# Design review: a nanobody against an archaeal 5'-deoxynucleotidase

Target, an archaeal 5'-deoxynucleotidase: MPLLTNSYFIMREIAKFIYEVGSLKEIARSGWWLAGIKYPESVAEHSFRVIVIGYILAKLENVDLERVLGMCMLQDLCESRITDLNKVAQRYIDAKTVESKAFKELVKDLPEILKKEFLELFKEYSEQKSSEAILARDADLLENAFQAVEYLERGYKDAEDWITNIGKLLKSDSAKEIYNALLRVKPNEWWKGLKKIER

Starting nanobody: QVQLQESGGGLVQAGGSLRLSCAASGSISSIVQLGWYRQAPGKQRELVAVINVVNIKYADSVKGRFTISRDNAKNTVYLQMDSLRPEDTAVYYCNAFDLRNRQADYWGQGTQVTVSS

Predicted starting complex, target first:
């Protein structure tokens, strides 16, 4: 029964990986602490909206959707091991080096097909040369900008620095157009009026 | 409170040039977009050009003839108007959008531009 035994060990490593990814539900987006937000969004919550925005950007820019979504999914997974390092922490920690090391260890025991693909996507994202990698980063930046507007509307005035700084970093035309829209659209606009049921 | 002061309007012959300036003052730290609008007699106010941290946009009617620019150190926006036409005649208004007051834009008092044939 060596094939069944080998398959069992492979599935154990996949299960351990999935449990580790689940820990991102408990990792805070620590940059928001600098704005006085005690219980900010988690890395998992951030990553979900990044994937949604990445899908939209990939369709608007007519690029490889699977690669964009793959990079959006993978970009913060290493934070299960190193946490979300905000800009203040990064003054004292070489984030790129520790992220690369943590990601390699995170995927090392996955089946070779998955390990290889995840490492290739991580490298493509880190290099920021392909259209898909640029869009995945724009999706991450846009998610931060939407979250910053939501916090600003709740009275966290320092969140405006996120909004302004992110605008300067966006690269794709589609991301810039969405950014222009987020400046004007109010976070609650989508549901105002939907509570009324016409009979 | 944000105050916007336009200058540089006037009378010019068709084919000529003018440069409008708008200086922003007051509580300006959260202004993220500046622009120019115009209103001809009997018409609605229309966009001419806007500039923010991500891009510049122009109305189709002025593309290639007008150039918007911003001096962040002076908190001033400029509109260089070249190859002016009689249909460019209007009151030109400076406009600012503030992240902390997202309910309404700020407007200058306007400056008259008149292009004679």
């Amino acid at each position: 029964m060596p094939l069944l035994t080998n398959s069992y060990f492979i599935m154990r490593e996949i299960a351990k990986f999935i449990y580790e990814v689940g820990s991102l539900k408990e990792i805070a987006r620590s940059g928001w602490w600098l704005a006085g937000i005690k219980y900010p969004e988690s890395v998992a919550e951030h990553s979900f909206r990044v994937i949604v925005i990445g899908y939209i950007l990939a369709k608007l820019e007519n690029v490889d959707l699977e690669r964009v979504l793959g990079m959006c999914m993978l970009q913060d997974l290493c934070e299960s091991r190193i946490t979300d390092l905000n800009k203040v922490a990064q003054r004292y920690i070489d984030a790129k080096t520790v992220e690369s090391k943590a990601f390699k260890e995170l995927v090392k025991d996955l089946p070779e097909i998955l390990k290889k693909e995840f490492l290739e996507l991580f490298k493509e994202y880190s290099e920021q040369k392909s259209s898909e990698a640029i869009l995945a980063r724009d999706a991450d930046l846009l998610e931060n900008a939407f979250q910053a507007v939501e916090y600003l509307e709740r009275g966290y005035k320092d969140a405006e620095d996120w909004i302004t700084n992110i605008g300067k970093l966006l690269k794709s035309d589609s991301a810039k157009e969405i950014y222009n829209a987020l400046l004007r659209v109010k976070p609650n606009e989508w549901w105002k009026g939907l509570k009324k049921i016409e009979r | 409170q944000v105050q916007l002061q336009e200058s540089g309007g006037g009378l010019v012959q068709a084919g000529g040039s003018l440069r409008l300036s708008c200086a922003a003052s007051g509580s300006i730290s959260s202004i993220v977009q500046l622009g120019w609008y115009r209103q001809a007699p009997g018409k609605q106010r229309e966009l001419v050009a806007v500039i923010n941290v991500v891009n510049i946009k122009y109305a189709d009617s002025v593309k290639g003839r007008f150039t918007i620019s911003r001096d962040n150190a002076k908190n001033t926006v400029y509109l260089q108007m070249d190859s002016l036409r009689p249909e460019d005649t209007a009151v030109y208004y400076c406009n600012a959008f503030d992240l902390r007051n997202r309910q309404a834009d700020y407007w200058g008092q306007g400056t008259q531009v008149t292009v004679s044939s």

The site is a mostly helical surface between target residues 149 and 187. Numbering is sequential along each chain, so every residue numbered above 117 belongs to the target. In the starting nanobody, CDR1 touches target L183 through V32. CDR2 lies against G167 and Y179, hydrogen bonds to N180 and pairs with E177. CDR3 covers I163 and L183 and forms salt bridges with E153, E160 and R184.

All structures and outcomes here are computed predictions, untested by experiment.

## Step 1: positions 53, 97 and 99

The substitutions are V to R at position 53, F to H at position 97 and L to S at position 99. Together they are predicted to destabilize the complex greatly, and are dropped. Binder V53 originally rests on target G167, K168 and Y179, F97 on L183 and R184, and L99 on E160 and I163. The variant cannot be placed reliably. Making these hydrophobic side chains polar probably removes needed packing, though none can be singled out.

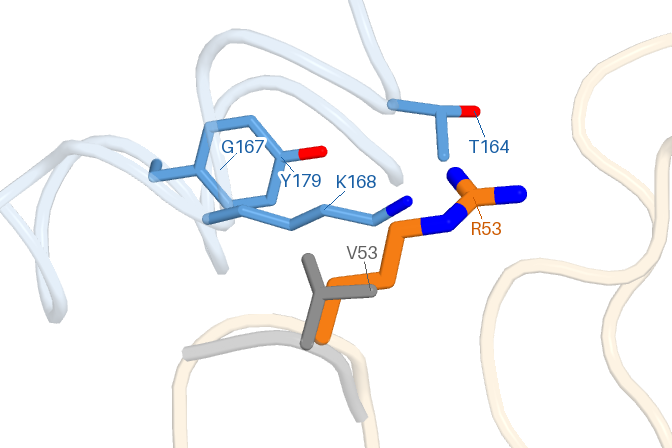
V to R at position 53, overlaid on the earlier pose, with the old side chain gray, the new one orange and target T164, G167, K168 and Y179 blue. Dashes in these pictures mark polar contacts in a single prediction; a bond that most other predictions lack is treated as absent in the text.

## Step 2: positions 54, 97 and 105

V to A at position 54, F to Y at position 97 and D to Q at position 105 are predicted to destabilize the complex, so the starting design stays. Beforehand, binder V54 touches target G167, K176 and Y179, while F97 and D105 both meet R184. No dependable pose emerges for the variant. Possible costs include reduced packing, a hydroxyl beside target L183 and the loss of the charge that pairs with R184.

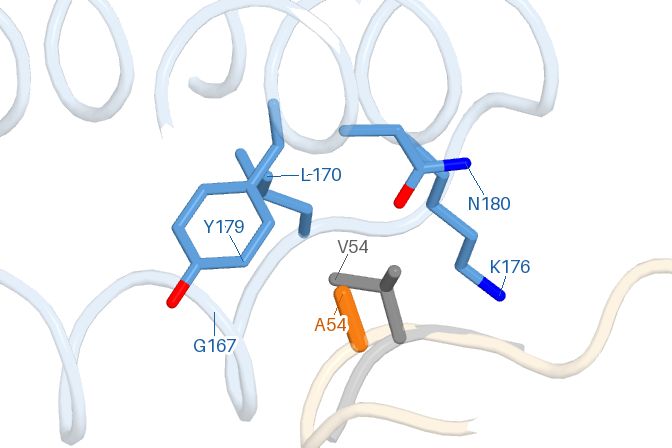
V to A at position 54, near target G167, K176 and Y179.

## Step 3: position 54

On its own, V to A at position 54 is predicted to stabilize the complex, and it is carried forward. Alanine keeps the contacts with target G167 and Y179 but lets go of K176. Binder N55 now lies against K176 and hydrogen bonds to its backbone, and V53 reaches T164. The smaller side chain seems to let CDR2 settle closer to the helices. This also suggests that the loss in step 2 comes from position 97, position 105 or both.

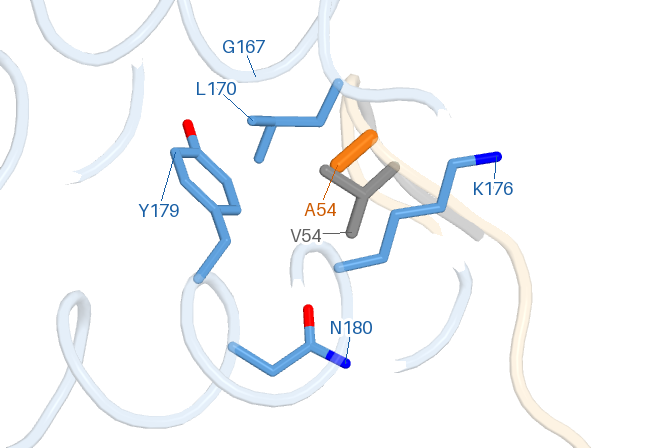
V to A at position 54, among target G167, L170, K176, Y179 and N180.

## Step 4: positions 33, 97 and 103

This step combines Q to E at position 33, F to L at position 97 and Q to R at position 103. The set is predicted to stabilize the complex and becomes the best design so far. Where binder Q33 only grazes target R184, E33 forms a salt bridge, and N95 gains a hydrogen bond to the same arginine. L97 preserves the packing on L183 and R184, and R103 leans on K186, while R102 loses its bond to the L183 backbone. The new charge pair is a plausible source of the gain, but this step does not isolate it.

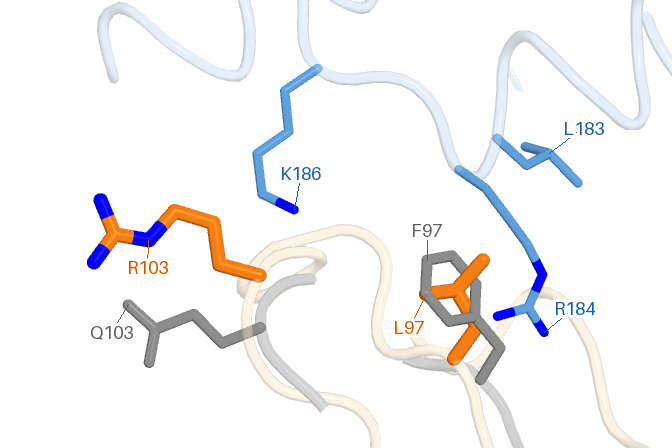
Q to R at position 103 and F to L at position 97, with target L183, R184 and K186.

## Step 5: positions 30, 33 and 55

S to N at position 30, E to A at position 33 and N to R at position 55 are predicted to destabilize the complex sharply. None is kept. Binder position 30 stays marginal to target E160, and A33 loses the salt bridge with R184. R55 trades the hydrogen bond to N180 for a salt bridge with E177, which apparently cannot make up for the losses.

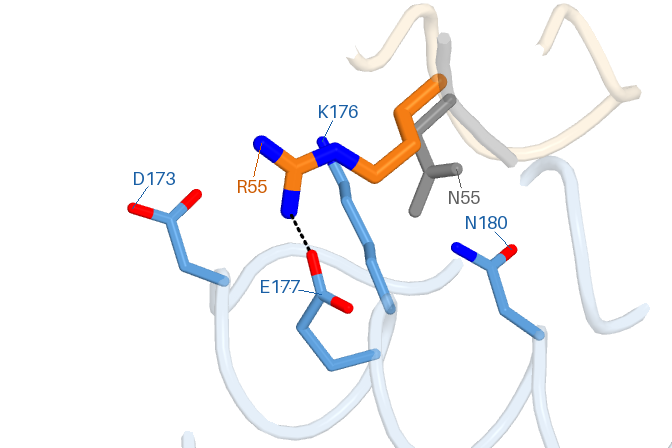
N to R at position 55, beside target D173, K176, E177 and N180.

## Step 6: position 52

N to H at position 52 is predicted to destabilize the complex, so asparagine stays. Histidine still hydrogen bonds to target N180, but its packing moves from L183 to N180. Its neighbours adjust: binder V53 leaves K168 and Y179, A54 touches K176, and N55 bonds to E177. The ring may be too large for the space that asparagine fills.

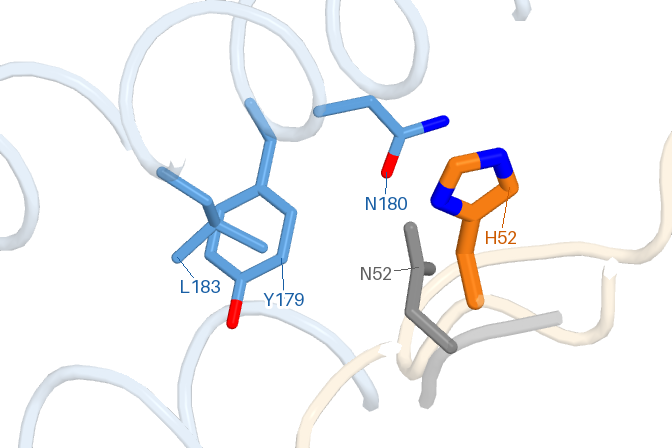
N to H at position 52, with target Y179, N180 and L183.

## Step 7: position 53

V to W at position 53 is predicted to destabilize the complex and is set aside. Tryptophan keeps valine's contacts with target T164, G167 and K168 but misses Y179, while binder A54 picks up K176. The large ring finds no new partner, which suggests that this surface has little use for bulk.

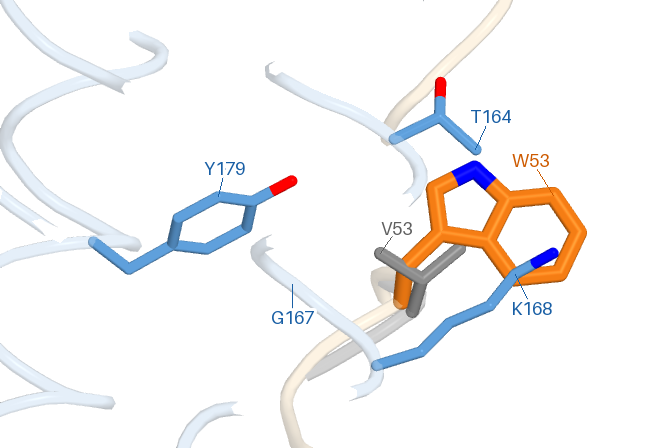
V to W at position 53, against target T164, G167, K168 and Y179.

## Step 8: positions 33, 57 and 103

Next come E to Q at position 33, K to Y at position 57 and R to W at position 103. They are predicted to destabilize the complex severely, and the step 4 design stands. The substitutions remove the charges that pair with target R184 and E177, and replace the arginine lying on K186. Lost charge pairing is a likely cause, although the variant's pose is too uncertain to show it.

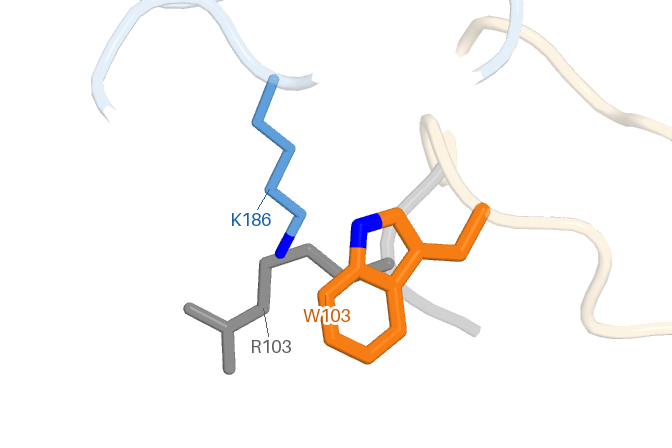
R to W at position 103, near target K186.

## Step 9: positions 57, 97 and 102

K to F at position 57, L to N at position 97 and R to P at position 102 are predicted to destabilize the complex greatly and are discarded. With no trustworthy pose, the explanation rests on chemistry. Phenylalanine cannot form a salt bridge with target E177, asparagine is a poor match for hydrophobic L183, and proline may disrupt the backbone hydrogen bond to K186.

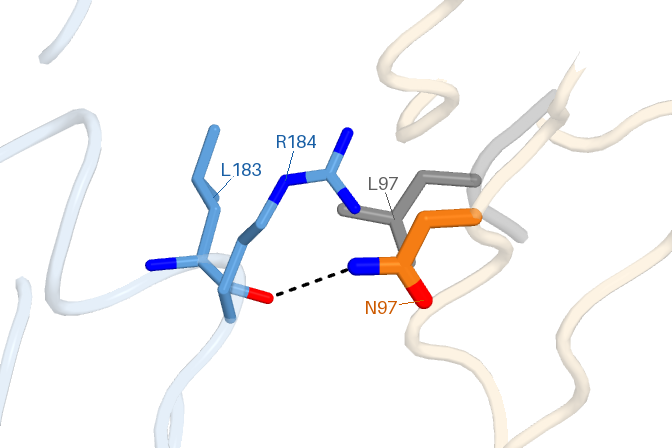
L to N at position 97, with target L183 and R184.

## Step 10: positions 53, 98 and 102

The substitutions are V to P at position 53, D to P at position 98 and R to N at position 102. This combination is predicted to stabilize the complex and is the new best design so far. Binder P53 sits on target T164 and G167, giving up K168 and Y179, and A54 gains K176. Position 98 has no steady contact either way, and N102 retains the backbone hydrogen bond to K186. These contacts do not readily explain the gain. The prolines may hold the loops in a suitable shape.

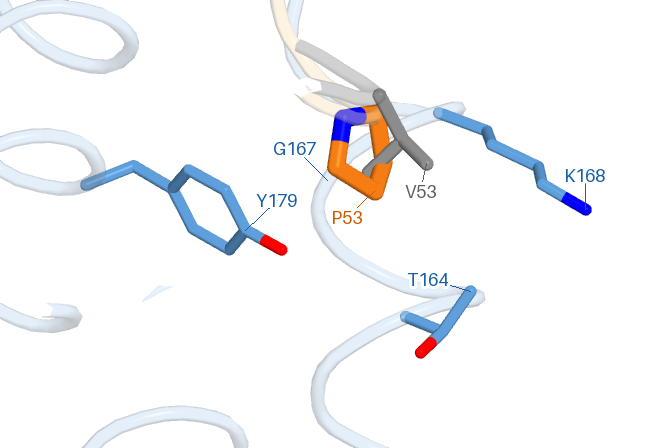
V to P at position 53, beside target T164, G167, K168 and Y179.

## Step 11: positions 28, 34 and 101

I to L at position 28, L to I at position 34 and N to G at position 101 leave predicted stability about the same, and are not adopted. None of these binder positions touches the target consistently, before or after, which fits the neutral result.

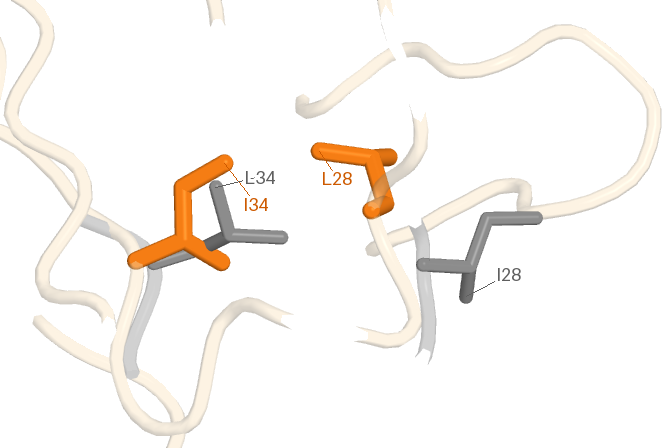
I to L at position 28 and L to I at position 34, with no target residue close enough to draw.

## Step 12: position 33

E to Y at position 33 is predicted to destabilize the complex strongly, so glutamate remains. Tyrosine only brushes target L183 and R184, and the salt bridge disappears. Added packing of binder R103 on K186 does not compensate. As a lone substitution, this is direct evidence that E33 matters, most likely through its charge.

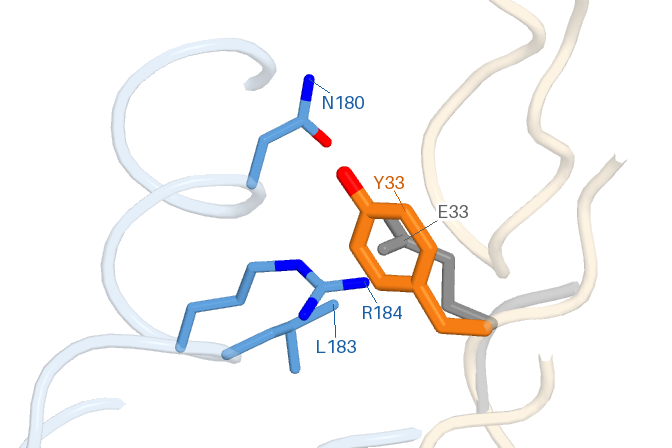
E to Y at position 33, near target N180, L183 and R184.

## Step 13: positions 55, 100 and 103

Together, N to I at position 55, R to H at position 100 and R to E at position 103 are predicted to destabilize the complex greatly, and all are dropped. In the best design so far, binder R103 pairs with target E153 and hydrogen bonds to the backbone of L182, L183 and V185, much as R102 does at the start. E103 holds none of these, as expected of an acid facing another acid and backbone carbonyls. H100 touches L152 instead of pairing with E160, and I55 meets N180 without a hydrogen bond. Binder N95 and N102 also lose their bonds to R184 and K186. The individual costs cannot be separated.

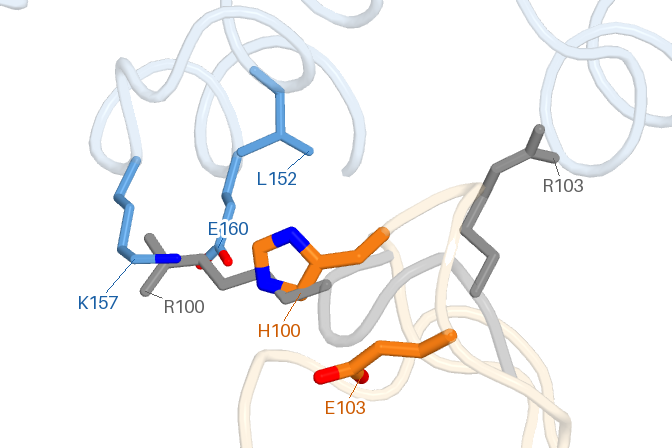
R to E at position 103 and R to H at position 100, with the old binder overlaid on the new pose near target L152, K157 and E160.

## Step 14: positions 34 and 104

L to I at position 34 and A to K at position 104 are predicted to stabilize the complex, and both are kept. Neither position contacts the target steadily, though binder E33 now also lies against target L183. The effect appears indirect, and the contacts leave its cause unclear.

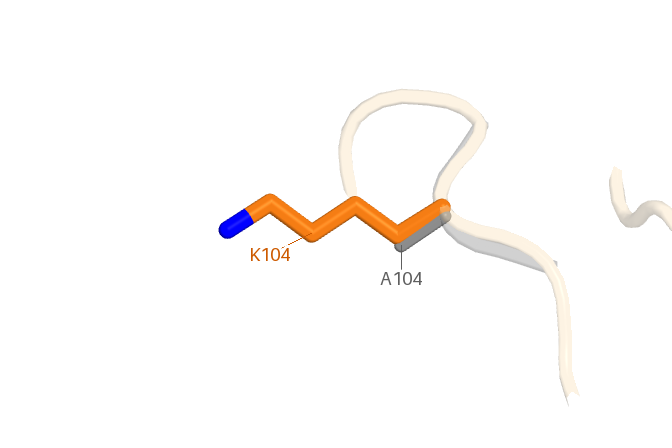
A to K at position 104, with no target residue close enough to draw.

## Step 15: positions 33, 55 and 97

E to Y at position 33, N to Q at position 55 and L to P at position 97 are predicted to destabilize the complex severely and are not retained. The nanobody shifts on the site. Its Y33 rests on target L183 and R184 without a salt bridge, Q55 bonds to the K176 backbone instead of N180, and P97 loses L183. Binder L99 moves from E160 to L183, R100 leaves K157, and N102 loses its bond to K186, so the disturbance seems to spread through CDR3.

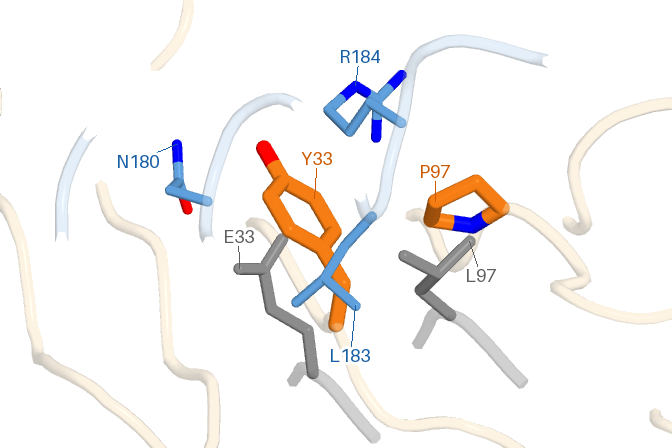
E to Y at position 33 and L to P at position 97, with target N180, L183 and R184.

## The resulting design

The overall best comes from step 14 and carries the substitutions of steps 3, 4, 10 and 14. Its complex is predicted to be far more stable than the starting one, and its interface is modelled with confidence.

Final nanobody: QVQLQESGGGLVQAGGSLRLSCAASGSISSIVEIGWYRQAPGKQRELVAVINPANIKYADSVKGRFTISRDNAKNTVYLQMDSLRPEDTAVYYCNALPLRNNRKDYWGQGTQVTVSS

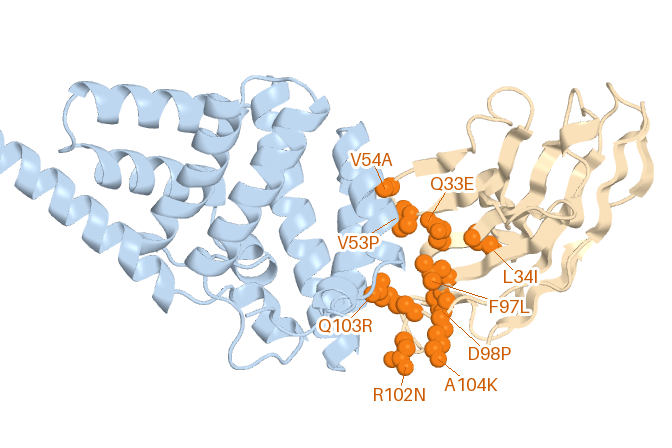
The whole final complex, with the target pale blue, the binder pale orange and side chains that differ from the start as orange spheres.

## What this target wants

The predictions favor a binder built around target L183 and R184. Binder V32, N52 and L97 cover the leucine, while acidic E33 and D105, joined by N95, surround the arginine. The evidence is most direct for E33.

Around this centre, they favor basic side chains facing the target's acids: K57 for E177, R100 for E160, and R103 for E153 and the nearby backbone. Hydrophobic L99 covers target L152 and I163. These positions change only in combination, so their separate value is less certain.

In CDR2, the predictions favor compact residues near target G167, with alanine at 54 and proline or valine at 53, plus asparagines at 52 and 55 to hydrogen bond with N180. They disfavor aromatic rings at 33, 52 and 53, along with combinations that strip the final design's salt bridges or put polar residues at 97 and 99.